# Recognition of a DUF7674 domain-containing protein by an antibody Fv

A surface that mixes carboxylates, hydroxyls and aromatic rings poses a chemical problem: covering its nonpolar parts also strips water from their polar neighbors. An antibody Fv faced such a surface on a DUF7674 domain-containing protein from Pseudomonadota. The structures and binding outcomes here were all computed, with no measurements behind them.

Target sequence: MMGREELLGALVAASGGVQAAYEEILDAWGSEEPPVTTLLAALGYRIAEDFDSTDVDANRRLFSLIEQAMESGDNGLRTVVATGLIEALAVRAVQTEGLWKRMAPLLGPRSLYHAEAWLSE

Starting Fv: VH: QVQLVQSGAEVKKPGSSVKVSCKASGYTSVRYWISWVRQAPGQGLEYLGIIDPHLGLTNYNEKFKGRVTITADKSTSTAYMELSSLRSEDTAVYYCARGYFTRRGTFYPMGVWGQGTMVTVSS VL: DVVMTQSPLSLPVTLGQPASISCRSSQSLRLNDTTTGLYWFQQRPGQSPRRLIYEASKRSSGVPDRFSGSGSGTDFTLKISRVEAEDVGVYYCMQNRDFSFTFGQGTKLEIK

Numbering ran sequentially along each chain, without an antibody convention. Each design was made from the reference, the best Fv up to that point.

## The light-chain and heavy-chain flanks

Light-chain S28L/R30N was predicted to be strongly deleterious. The serine had hydrogen-bonded to target E32, and the arginine had rested against target W29. Leucine lacks the hydroxyl and asparagine the reach, but no reliable pose emerged to confirm either explanation.

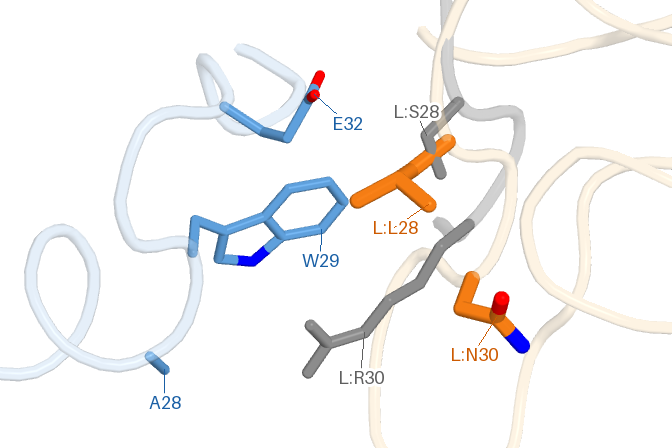
Light-chain S28L/R30N near target A28, W29 and E32, with old side chains gray, new ones orange and target residues blue. These views use one predicted model apiece and draw its polar contacts as dashes; some don't hold up in repeat predictions, and the text doesn't count them.

With heavy-chain S29Y and light-chain D98T, predicted binding was far weaker. The serine had hydrogen-bonded to target E121, and the aspartate to the target V36 and T37 backbone and the T37 side chain. Threonine probably could not reproduce that network, although the new complex could not be modelled with confidence.

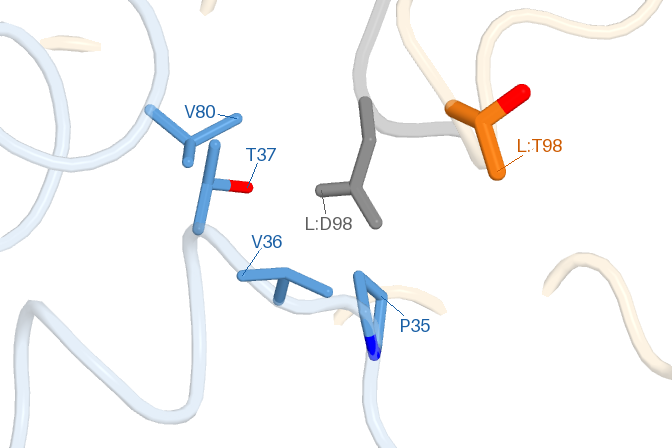
Light-chain D98T, laid onto the reference pose beside target P35, V36 and T37.

Computed binding went down with heavy-chain R31Y and light-chain R30P/R97T. The Fv sat differently, with the tyrosine against target T37, whereas its predecessor had met target W118 and E121. Neither new light-chain residue made steady contact, suggesting that the three arginines had together helped orient the binder.

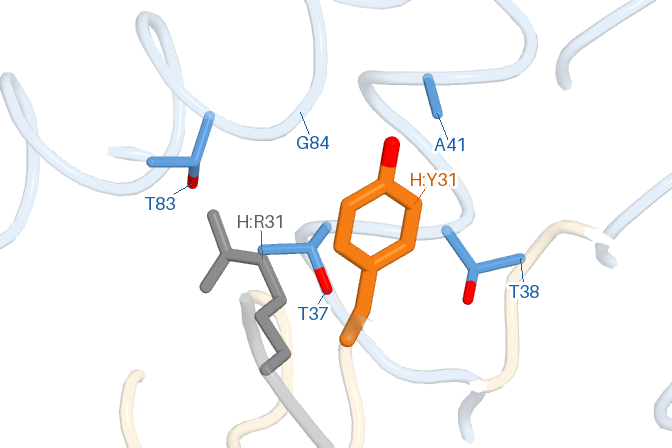
Heavy-chain R31Y near target T37, T38 and A41, with the old binder laid onto the new pose.

## The helical face and the light-chain rim

Heavy-chain G56D/G105R was predicted to be beneficial and became the reference. The aspartate brushed target R78, while the arginine lay against target E87, replacing a glycine that had only grazed target W118. Heavy-chain L57 also gained packing with target T79 and H114. Both new side chains approached opposite charges, a plausible advantage, though neither formed a salt bridge.

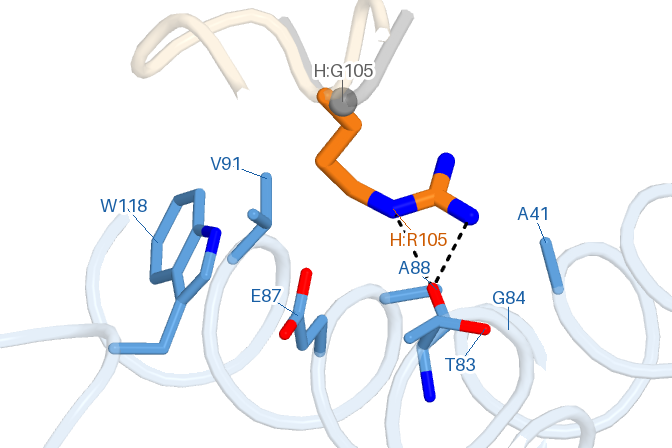
Heavy-chain G105R among target T83, E87, V91 and W118.

Pairing heavy-chain L57I with light-chain D98A sent computed binding sharply down. The leucine had fitted against target T79, A82 and H114, where a differently branched isomer might sit poorly. Alanine could not replace the aspartate's hydrogen bonds to target V36 and T37. Without a dependable pose, both explanations remained inferences.

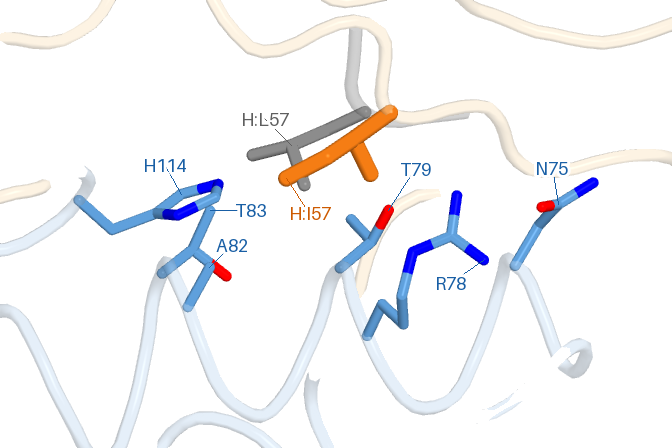
Heavy-chain L57I, laid onto the reference pose beside target T79, A82 and H114.

Light-chain S28F/R30T gave much weaker predicted binding. Phenylalanine covered target W29 and E32, but threonine scarcely reached the tryptophan on which arginine had rested. Light-chain L31 lost its backbone hydrogen bond to target T38, while light-chain R97 gained one to target T37. The new contacts apparently did not repay the losses.

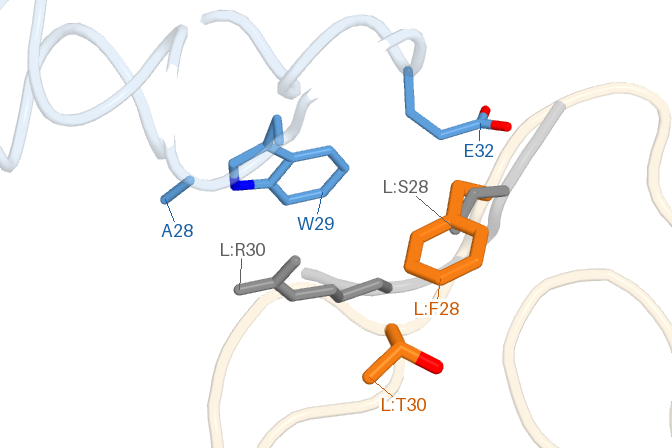
Light-chain S28F/R30T beside target A28, W29 and E32.

## The patch around target H114

Heavy-chain L55F with light-chain R30A was predicted to be deleterious. Phenylalanine met the same target residues as leucine, Y113, H114 and A117, while heavy-chain L57 lost contact with that histidine. Alanine only skimmed target W29 and P35. The larger ring thus found no new partner, and light-chain packing thinned.

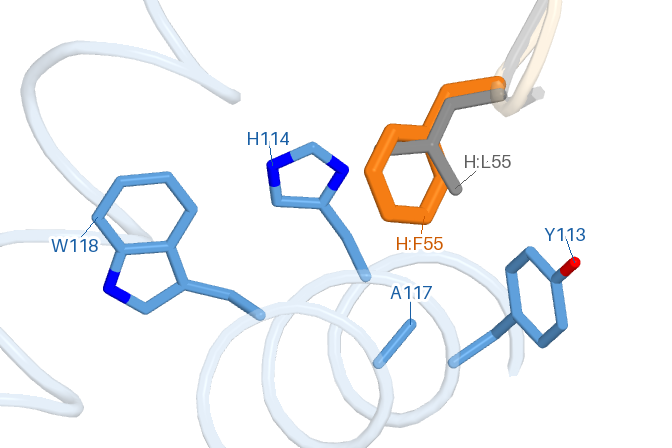
Heavy-chain L55F beside target Y113, H114 and A117.

Computed binding went far down with heavy-chain L55F/L57F and light-chain L31F. The heavy-chain leucines had both touched target H114, and the light-chain leucine had made a backbone hydrogen bond to target T38. Three rings may have crowded these sites, but the pose was too uncertain to tell.

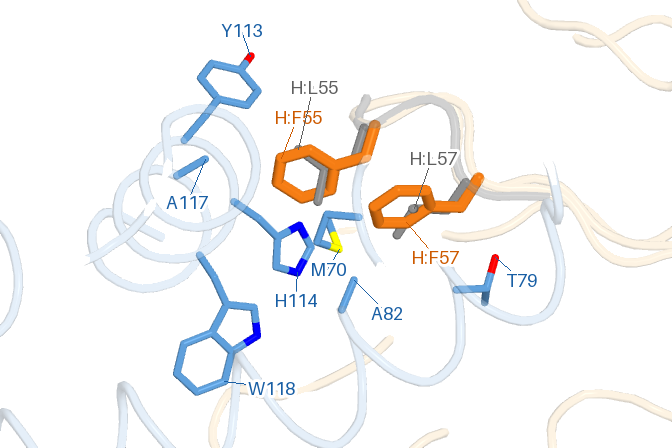
Heavy-chain L55F/L57F with target T79, A82, Y113 and H114.

For heavy-chain L55E/R105L, predicted binding was weaker. Glutamate gave up target A117 but hydrogen-bonded to target H114. The new leucine touched target W118 as well as E87, yet offered the latter no countercharge, which may have outweighed the extra packing.

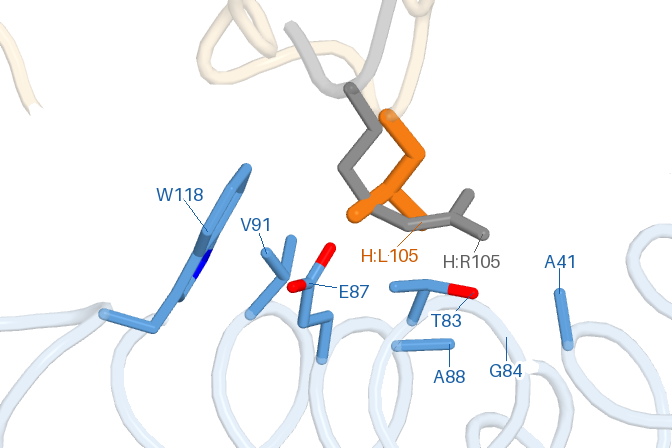
Heavy-chain R105L among target E87, V91 and W118.

Heavy-chain L55E/Y108L with light-chain D33P raised computed binding, and all three mutations entered the reference. Glutamate again hydrogen-bonded to target H114, while heavy-chain R105 added contact with target V91. The other two positions made no steady contact before or after, so contacts could not explain their contribution. Comparison with the preceding design suggested that keeping heavy-chain R105 mattered, without isolating its effect.

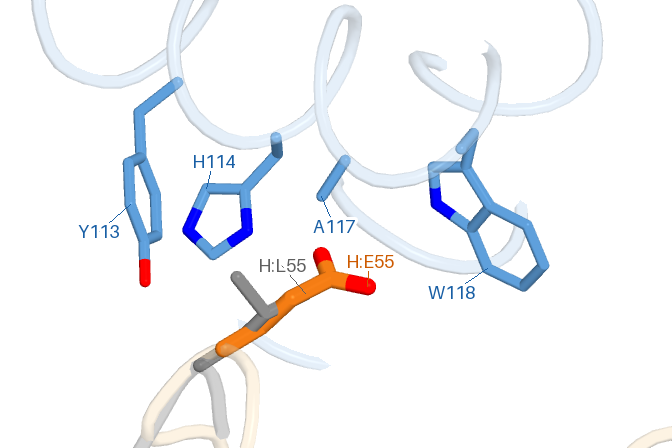
Heavy-chain L55E beside target Y113, H114 and A117.

## The target's exposed backbone and acidic side chains

Heavy-chain L57D with light-chain R30T/D98F was predicted to be strongly deleterious. These mutations put a charge where leucine had packed, removed a salt bridge to target E32, and took away the carboxylate bonded to target V36 and T37. Any of these could have been costly, and no trustworthy pose distinguished them.

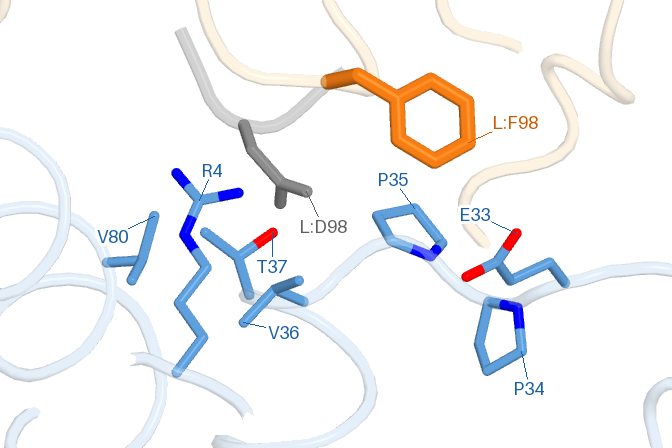
Light-chain D98F, laid onto the reference pose beside target P35, V36, T37 and V80.

With heavy-chain D52L/F101R, predicted binding was stronger, and this design became the reference. Arginine kept phenylalanine's packing against target T83 and W118 and added a salt bridge to target E87, as its hydrocarbon stem and charged tip allow. Leucine lightly touched target H114, where aspartate had made no steady contact. Heavy-chain S29 and V30 gained contacts while heavy-chain E55 and L57 lost some, so the benefit could not be assigned to the salt bridge alone.

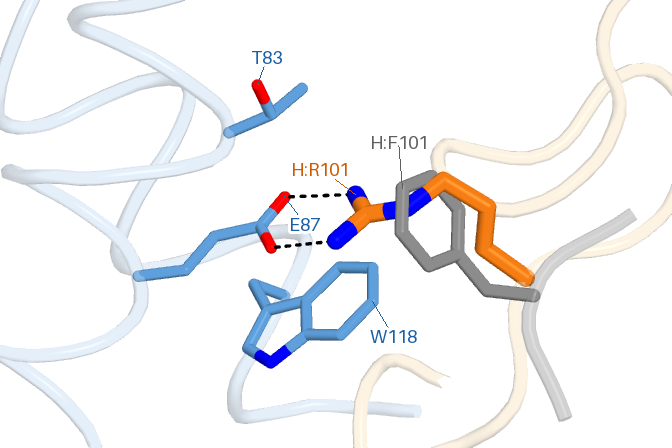
Heavy-chain F101R with target T83, E87 and W118.

Heavy-chain V30K/E55P with light-chain F99E made predicted binding far weaker. Lysine lost valine's packing against target W118, and proline gave up the side-chain hydrogen bond to target H114. The new glutamate hydrogen-bonded to target T83, but placing a charge where phenylalanine had covered target T79 and T83 probably carried a desolvation cost.

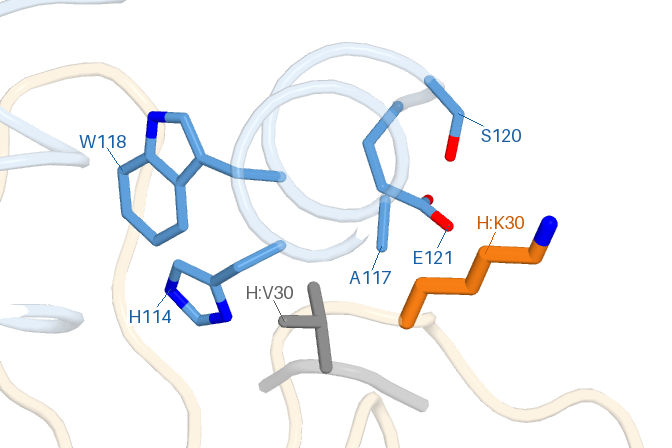
Heavy-chain V30K near target A117, W118 and E121.

Heavy-chain L52N/E55T was predicted to be roughly neutral, leaving the reference unchanged. Both positions lost contact with target H114, although threonine still touched target Y113. Heavy-chain R31 lost a salt bridge to target E121, and heavy-chain L57 regained target A82. The histidine hydrogen bond therefore appeared dispensable in this setting.

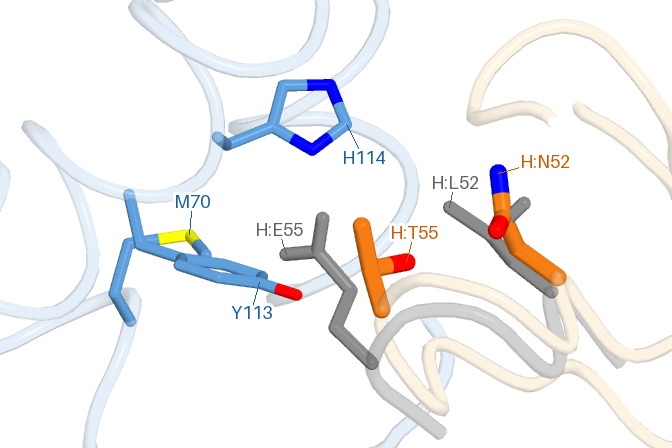
Heavy-chain L52N/E55T near target M70, Y113 and H114.

Heavy-chain R103F with light-chain R30Y/D98H drove computed binding steeply down. Phenylalanine, like the arginine before it, only grazed the target. Tyrosine kept contact with target W29 but lost the salt bridge to target E32, and histidine touched target V36 without any of the aspartate's hydrogen bonds. Packing alone seemed a poor substitute for these polar interactions.

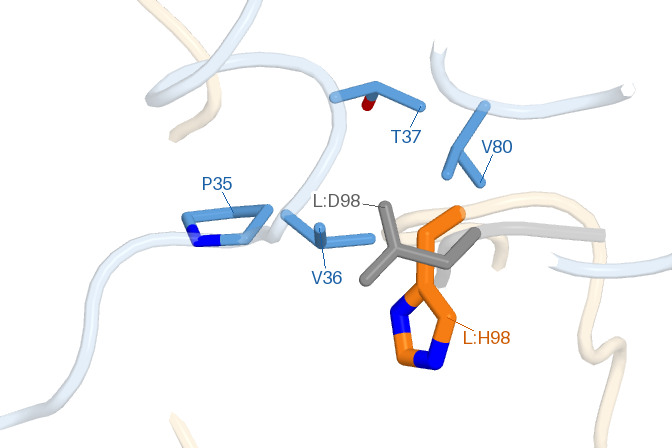
Light-chain D98H beside target P35, V36, T37 and V80.

## The whole interface

The best design carried heavy-chain D52L/L55E/G56D/F101R/G105R/Y108L and light-chain D33P. Its predicted binding was far stronger than that of the starting Fv, and its interface was modelled with confidence.

Final Fv: VH: QVQLVQSGAEVKKPGSSVKVSCKASGYTSVRYWISWVRQAPGQGLEYLGIILPHEDLTNYNEKFKGRVTITADKSTSTAYMELSSLRSEDTAVYYCARGYRTRRRTFLPMGVWGQGTMVTVSS VL: DVVMTQSPLSLPVTLGQPASISCRSSQSLRLNPTTTGLYWFQQRPGQSPRRLIYEASKRSSGVPDRFSGSGSGTDFTLKISRVEAEDVGVYYCMQNRDFSFTFGQGTKLEIK

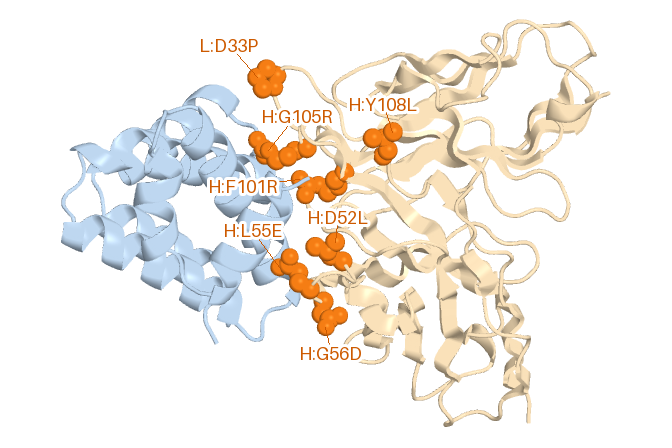
The final complex, with the target pale blue, the binder pale orange and side chains that differ from the start as orange spheres.

On the light chain, the predictions favored a short carboxylate at D98 for target V36 and T37, a long cation at R30 for target W29 and E32, and an aromatic ring at F99 over target T79 and T83. Every design that replaced one of these fared worse, though always alongside other mutations.

On the heavy chain, they favored arginines at 101 and 105, which combined packing against target W118 with positive charge near target E87. They also favored keeping heavy-chain V30 and R31 against target W118 and E121, and heavy-chain L57 against target T79. Heavy-chain position 55 was more permissive, accommodating leucine, glutamate or threonine. The changes to avoid, by these predictions, were adding aromatic bulk at established contacts, putting a carboxylate in place of heavy-chain L57 or light-chain F99, and trading a charged or hydrogen-bonded partnership for packing alone.